User: Which surface does this nanobody cover on its target, C-type lectin domain family 2 member D-like from Durocryptodira?

Target: VALKLGFDPPRSPAVPWCPDGWVGYLGKCYYFSEAEGNWTFSQSNCSSFGASLATIDTLPEKAFMLRYKGLSEHWIGLRREEGEPWRWVNGAEFNNLFEIRANGNCAYLNDKAVGSSWCHTLRNWICAQRDAYTKD

Starting nanobody: QVQLQESGGGLVQPGGSLRLSCAASGSISSIAMMGWYRQDPGKGRELVALINSRGTTLYAGSVKGRFTISRDNAKNTVYLEMSSLKPEDTAVYYCNAEVLIGRFSDEQFWGQGTQVTVSS

Backbone model:
Amino acid sequence: VALKLGFDPPRSPAVPWCPDGWVGYLGKCYYFSEAEGNWTFSQSNCSSFGASLATIDTLPEKAFMLRYKGLSEHWIGLRREEGEPWRWVNGAEFNNLFEIRANGNCAYLNDKAVGSSWCHTLRNWICAQRDAYTKD
Amino acid sequence: QVQLQESGGGLVQPGGSLRLSCAASGSISSIAMMGWYRQDPGKGRELVALINSRGTTLYAGSVKGRFTISRDNAKNTVYLEMSSLKPEDTAVYYCNAEVLIGRFSDEQFWGQGTQVTVSS
């Protein structure tokens, strides 16, 4: 898959790539919350838009998310049950694409990397969904 | 090492009020989150209220409108103002702090707990 900004031709002028307030990147739309919440609340909020907490499939995607989120820590859609492997919200097992620091059960992006902490910590969050042109 | 010291628990009549305090001391670089949990015998700890360093709060539904969490960042202290207390609020209340140790580690610390008993 070519890594490009999410604004490619051909596009329908009447149907925007992403909803207002969302940022497009390579076939996905991302929402960077202004509010803070725990991991579960964050996932529920994303689900109310038909999205989920963001998954990360490639290192360029991770870099994009780190740049756009700014300095605040943001939850992502990666968690584990105590003592079990990390799993994305879409059900896929984590493939060790990047290191997850610390010993928590819910993952977040800090200013440069992925950390983990208690799932009840109040942070901003990132939702993601496929853009309008890739949904059918 | 971080230590948490709770105070303010006790016996109170239904409809009464209590103020819990929890002070953090020790080797503290920054405290990202402070909060209160409670536990009935034979059950797991239930979230009561959380507050982060920016003042964002979250309350359990069962206490919303009756309890108020606040923190004094200069004193590394969190407070829980409890009003309109009910018998079902009876529990051991535990203070919790999430402390950032270095840039990539988060550590959780718990107090010893303070008993709150609401009975006539």

Reply: It covers a patch of loops and strands, including target Trp118, His120, Thr121 and Leu122 and the acidic Glu36 and Asp111. All structures and binding outcomes here are computed, not measured. Numbering is sequential along each chain, not by an antibody scheme, and residues belong to the nanobody unless marked as the target's.

User: Thr56 in CDR2 hydrogen-bonds to target Glu36 and touches target Leu122. Which way does Thr56→Glu shift predicted affinity?

Reply: Downward, with no reliable pose. Placing one carboxylate beside another probably causes repulsion. The starting design remains the template, the best so far, on which each variant is built.

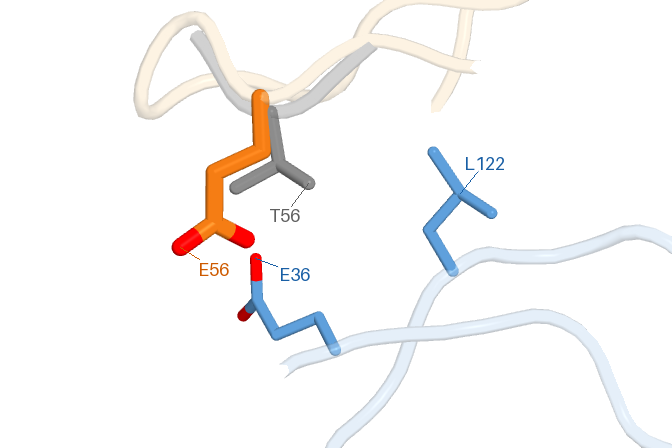
Thr56→Glu is overlaid on the earlier pose, with the old side chain gray, the new one orange, and target Glu36 and Leu122 blue. Each close-up shows one of several predicted models, with close polar atoms joined by dashes; some don't hold up in repeat predictions, and the text doesn't count them.

User: Gln108 in CDR3 rests against target Trp118. Is binding preserved, improved or reduced by Gln108→Met together with Thr56→Met?

Reply: Predicted binding is reduced, and the placement is uncertain. Methionine cannot replace threonine's hydroxyl bond to target Glu36, though either mutation could be responsible.

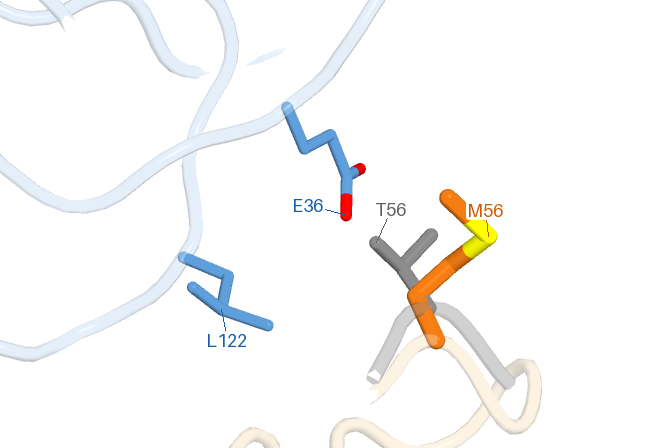
Thr56→Met is shown with target Glu36 and Leu122.

User: Does Gln108→His alone, at that same tryptophan contact, strengthen or weaken binding?

Reply: It is predicted to strengthen it, and this variant becomes the template. His108 still meets target Trp118, and its flat ring may fit the indole better than a flexible amide does.

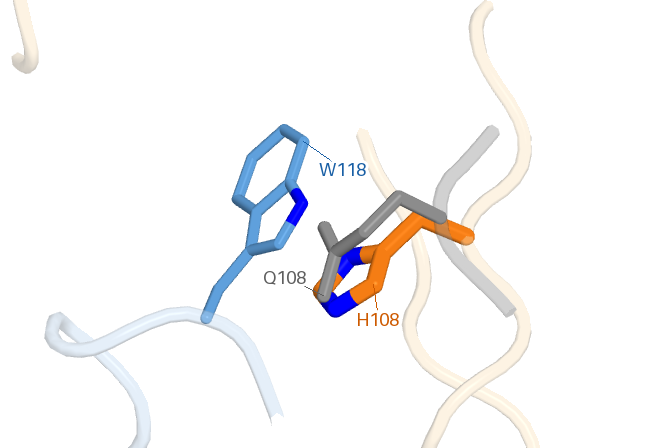
Gln108→His is shown with target Trp118.

User: Arg103 in CDR3 has a salt bridge to target Asp111 and a backbone hydrogen bond to target Asn110. Where does Arg103→Pro move affinity?

Reply: Downward, by prediction. Pro103 makes no lasting contact, probably because it has neither a positive charge nor a backbone NH.

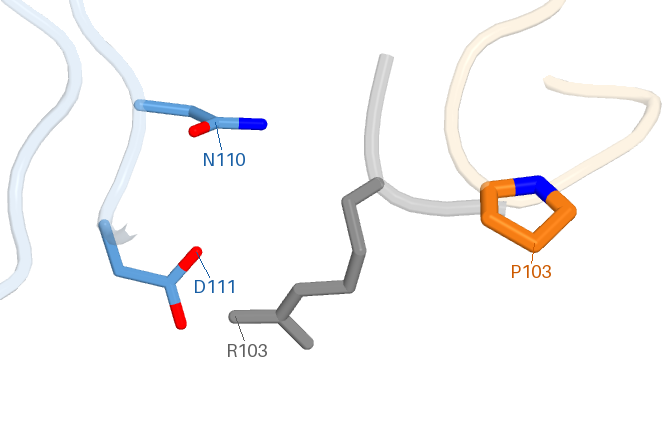
Arg103→Pro is shown with target Asn110 and Asp111.

User: Ser30 in CDR1 has no stable contact, and Asn96 in CDR3 grazes target Trp118. How does binding fare with Ser30→Gly and Asn96→Ile?

Reply: It improves in the model, and both mutations join the template. Gly30 stays off the target, while Ile96 and Leu50 now press against target Trp118. Glu98 gains a bond to that residue's backbone, although framework Trp110 loses touch with it. Better hydrophobic packing around the indole is the likely reason, but neither mutation is tested alone.

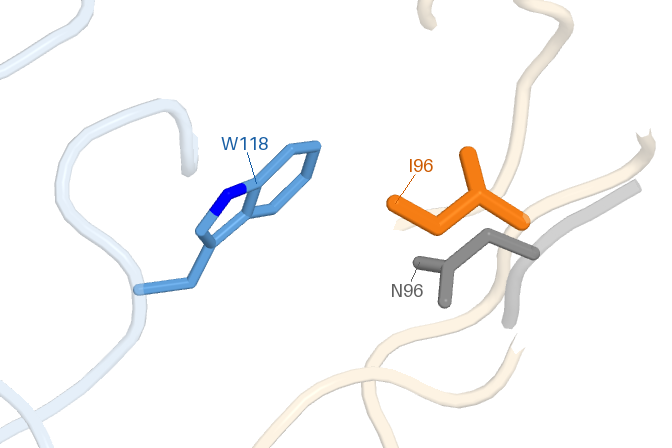
Asn96→Ile is shown with target Trp118.

User: Besides that backbone bond, Glu98 in CDR3 hydrogen-bonds to target Thr121. Does Glu98→Val strengthen or weaken binding?

Reply: It is predicted to weaken it. Val98 lies against target Trp118 but makes neither hydrogen bond, and Asn52 loses its hold on target Leu122. The new packing apparently cannot repay the lost polar contacts.

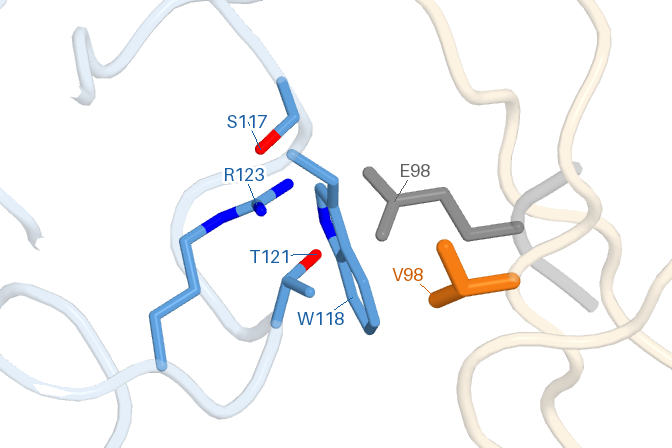
Glu98→Val is shown with target Ser117, Trp118, Thr121 and Arg123.

User: Which way does affinity go when Glu98→Val and Arg103→Pro alter both of those polar sites together?

Reply: Predicted affinity drops steeply, and no dependable pose emerges. Each mutation is unfavorable alone, so their costs plausibly accumulate.

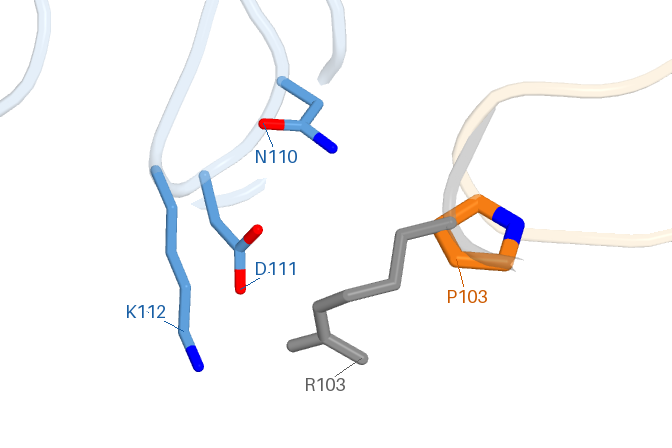
Arg103→Pro is shown with target Asn110, Asp111 and Lys112.

User: In the current template, Arg103 still engages target Asn110 and Asp111. Is binding preserved, improved or reduced by Arg103→Pro alone?

Reply: Reduced again, in the prediction. Proline holds no stable contact, and Ser105 loses its bonds to target Tyr108 and Arg123, suggesting that the disturbance spreads along CDR3.

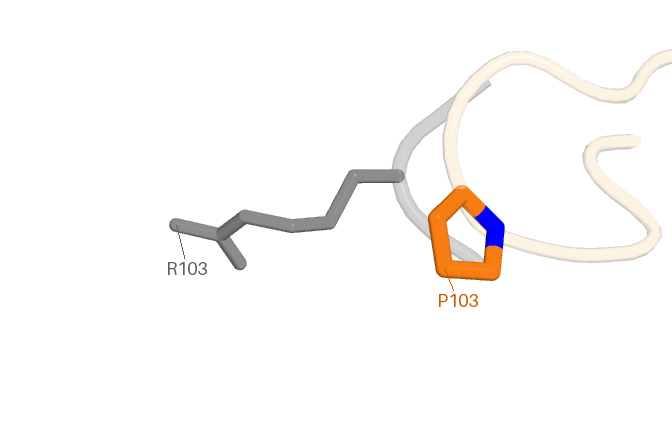
Arg103→Pro is shown with the old binder overlaid on the new pose.

User: Ser105 in CDR3 bonds to target Arg123 and, through its backbone, to target Tyr108. Does Ser105→Asp strengthen or weaken binding?

Reply: It is predicted to weaken it greatly, leaving no trustworthy pose. An acid near arginine looks attractive, but the site may have room only for a small hydroxyl side chain.

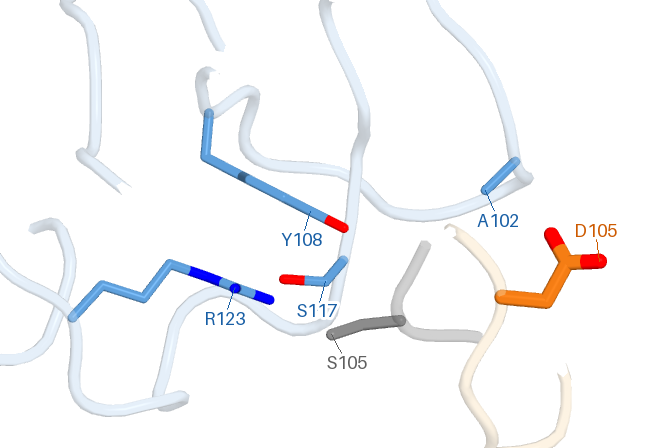
Ser105→Asp is shown with target Ala102, Tyr108, Ser117 and Arg123.

User: Asp106 in CDR3 only brushes target Asn103. In which direction does Asp106→Gln shift affinity?

Reply: Affinity is expected to fall. Gln106 reaches target Ser117, while Tyr37 and Leu50 leave target Trp118 and Met33 moves onto it. That rearrangement may cost more than it gains.

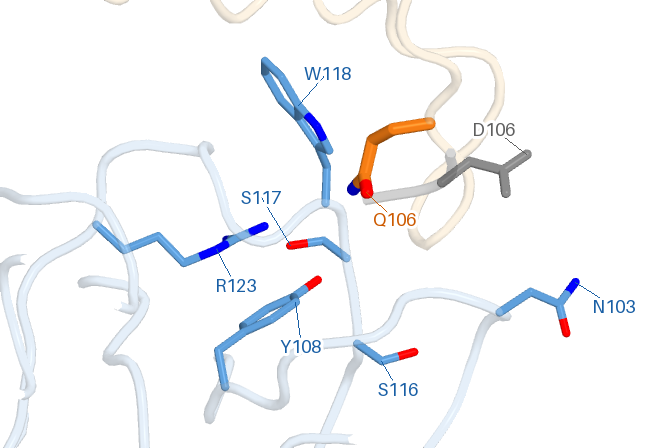
Asp106→Gln is shown with target residues including Asn103, Ser117 and Trp118.

User: Ile96 contacts target Trp118, and Glu98 bonds to target Trp118 and Thr121. What happens to binding after Ile96→Val and Glu98→Ser?

Reply: Modelled binding is reduced. Both smaller residues touch target Trp118, but glutamate's hydrogen bonds vanish. This echoes Glu98→Val, although trimming Ile96 could also contribute.

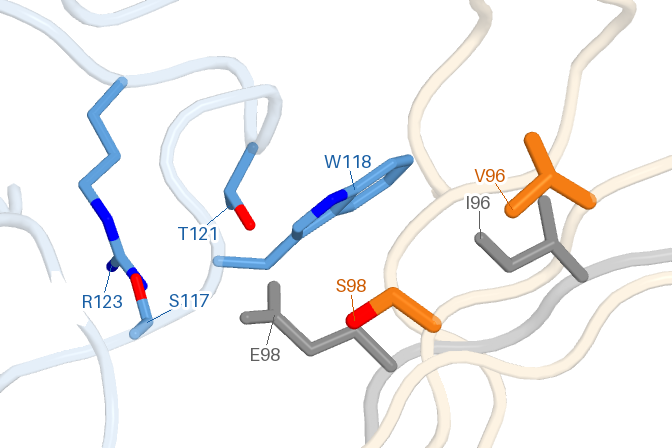
Ile96→Val and Glu98→Ser are shown with target Ser117, Trp118, Thr121 and Arg123.

User: Leu58 in CDR2 leans on target Leu122, and Asp106 skims target Asn103. Do Leu58→Ile and Asp106→Ser strengthen or weaken binding?

Reply: They are predicted to weaken it. Ile58 keeps the leucine contact and Ser106 grazes target Ser117, but backbone-mediated bonds to target Tyr108, Trp118 and Leu122 disappear. The nanobody may sit less snugly, through either mutation.

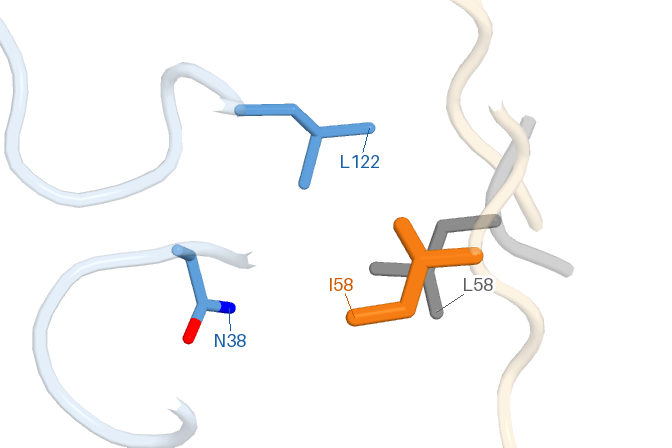
Leu58→Ile is shown with target Asn38 and Leu122.

User: Phe104 in CDR3 nestles against target Arg101, Asn110 and Gly115. Where does affinity go with Phe104→Met plus Glu98→Gln, at the site bonding to target Trp118 and Thr121?

Reply: Computed affinity goes down. Gln98 touches both partners but bonds only to target Thr121, and Met104 retains only target Arg101. Losing the broad aromatic ring, the carboxylate or both could explain it.

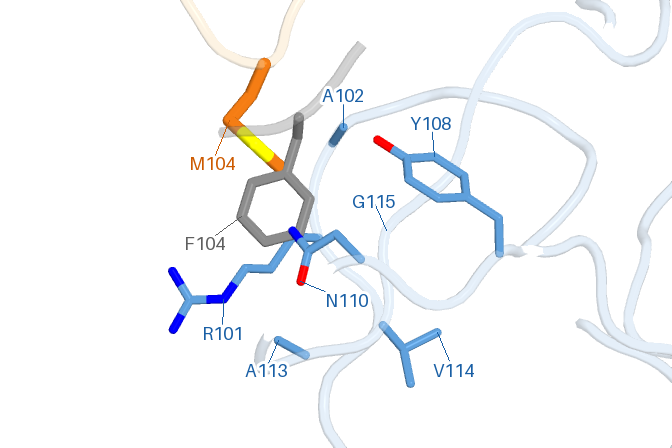
Phe104→Met is shown with target residues including Arg101, Asn110 and Gly115.

User: Thr56 bonds to target Glu36, and Ser105 to target Tyr108 and Arg123. Is binding preserved, improved or reduced following Thr56→Asp and Ser105→Thr?

Reply: Predicted binding is sharply reduced, with no reliable placement. Aspartate may repel target Glu36, and threonine's extra methyl may crowd position 105, but the effects cannot be separated.

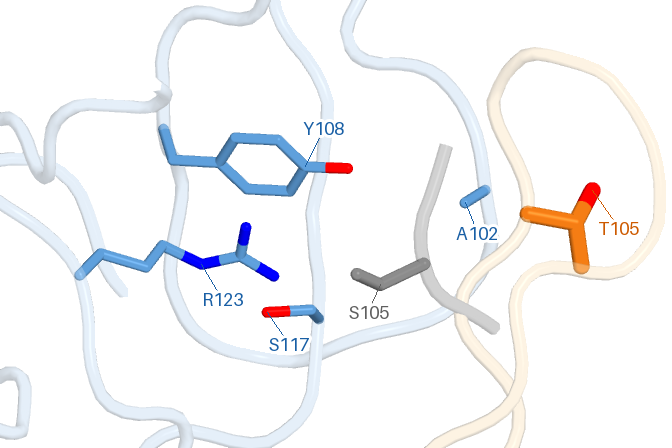
Ser105→Thr is overlaid on the earlier pose, with target Ala102, Tyr108, Ser117 and Arg123.

User: Met33 in CDR1 touches target Thr121 and Leu122, Leu58 also touches the latter, and Leu100 in CDR3 has no regular partner. Do Met33→Gln, Leu58→Ala and Leu100→Arg strengthen or weaken binding?

Reply: They are predicted to strengthen it, and all three enter the template. Gln33 hydrogen-bonds to the backbone of target Leu122, and Ala58 still touches that residue. Arg100 forms a salt bridge with target Glu73, despite lying near the positive target Arg123. Framework Leu47 gains contact with target Trp118 and His120, while Glu98 and Ser105 lose their backbone-mediated bonds. The new polar pairings plausibly outweigh the losses, though no single mutation can be credited.

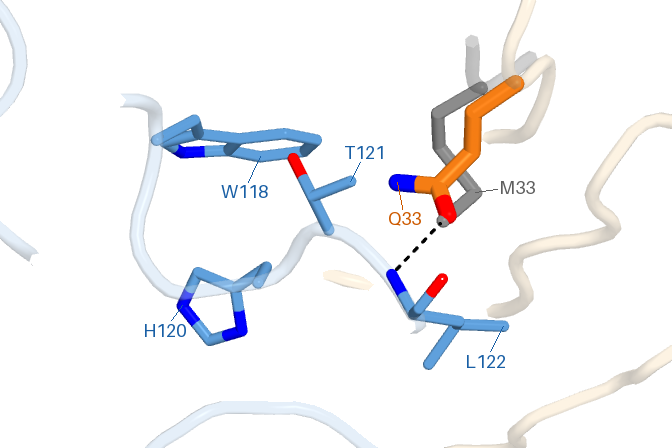
Met33→Gln is shown with target Trp118, His120, Thr121 and Leu122.

User: Gln33 now bonds to target Leu122, which Thr57 in CDR2 just brushes. Which way do Gln33→Asn and Thr57→Val shift affinity?

Reply: Downward, the model predicts. Asn33 touches target Thr121 but lacks the backbone bond, while Val57 remains marginal. Asparagine, one methylene shorter, may simply fail to reach.

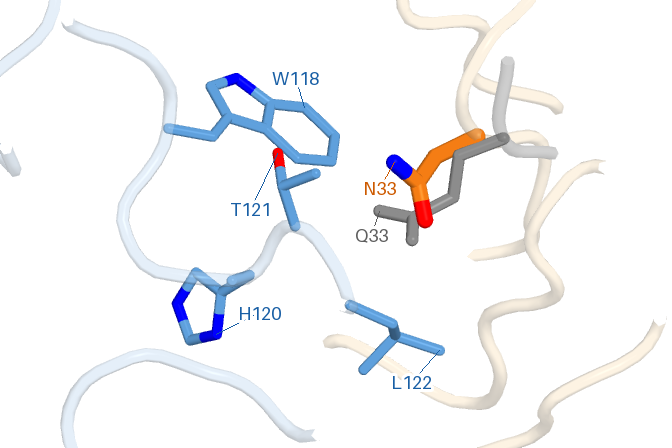
Gln33→Asn is shown with target Trp118, His120, Thr121 and Leu122.

User: Ala58 meets target Leu122, and His108 meets target Trp118. How does binding respond to Ala58→Leu and His108→Phe?

Reply: It is greatly reduced in the prediction. Both positions keep their partners, and Leu47 loses contact with target Trp118, which hardly explains so large a drop. Earlier templates tolerate Leu58, casting some suspicion on phenylalanine, but the surroundings have changed.

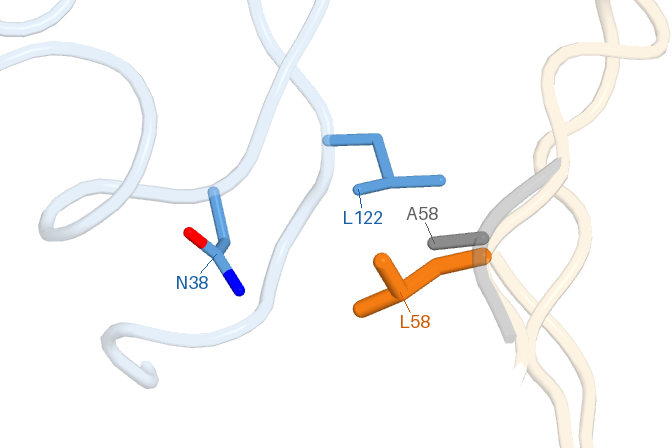
Ala58→Leu is shown with target Asn38 and Leu122.

User: Neither Ile28 in CDR1 nor Ser53 in CDR2 consistently contacts the target. Do Ile28→Thr and Ser53→Thr strengthen or weaken binding?

Reply: They are predicted to strengthen it, and both are kept in the template. Neither threonine makes a lasting target contact, so the contacts do not explain the gain.

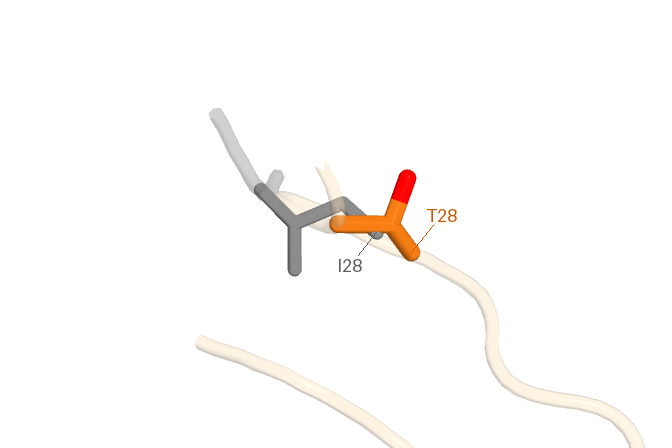
Ile28→Thr is shown with the old binder overlaid on the new pose.

User: Which design is best overall?

Reply: The one carrying Ile28→Thr, Ser30→Gly, Met33→Gln, Ser53→Thr, Leu58→Ala, Asn96→Ile, Leu100→Arg and Gln108→His. Its predicted binding is far better than the starting design's, and its interface is modelled with confidence.

Final nanobody: QVQLQESGGGLVQPGGSLRLSCAASGSTSGIAQMGWYRQDPGKGRELVALINTRGTTAYAGSVKGRFTISRDNAKNTVYLEMSSLKPEDTAVYYCIAEVRIGRFSDEHFWGQGTQVTVSS

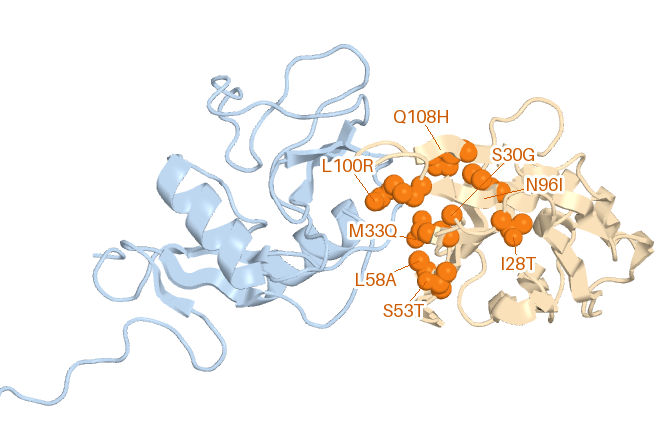
The final complex shows the target in pale blue and the binder in pale orange, with mutated side chains as orange spheres.

User: What does this target want from a binder?

Reply: The predictions favor surrounding target Trp118 with the aliphatic Leu47, Leu50 and Ile96 and the ring of His108. Alongside, they favor long polar side chains, with Glu98 bonding to target Thr121 and Gln33 reaching the backbone of target Leu122. The aromatic Phe104 covers a separate patch around target Arg101, Asn110 and Gly115.

The target's acids are best met by hydrogen-bond donors and positive charges: Asn52, Arg54 and Thr56 for target Glu36, Arg100 for target Glu73, and Arg103 for target Asp111. Ser105 and Asp106 are best left alone.

The predictions disfavor acids at 56 or 105, proline at 103 and valine at 98. With less certainty, because those mutations come in combinations, they also disfavor shortening Gln33, removing the ring at 104, and pairing Leu58 with Phe108.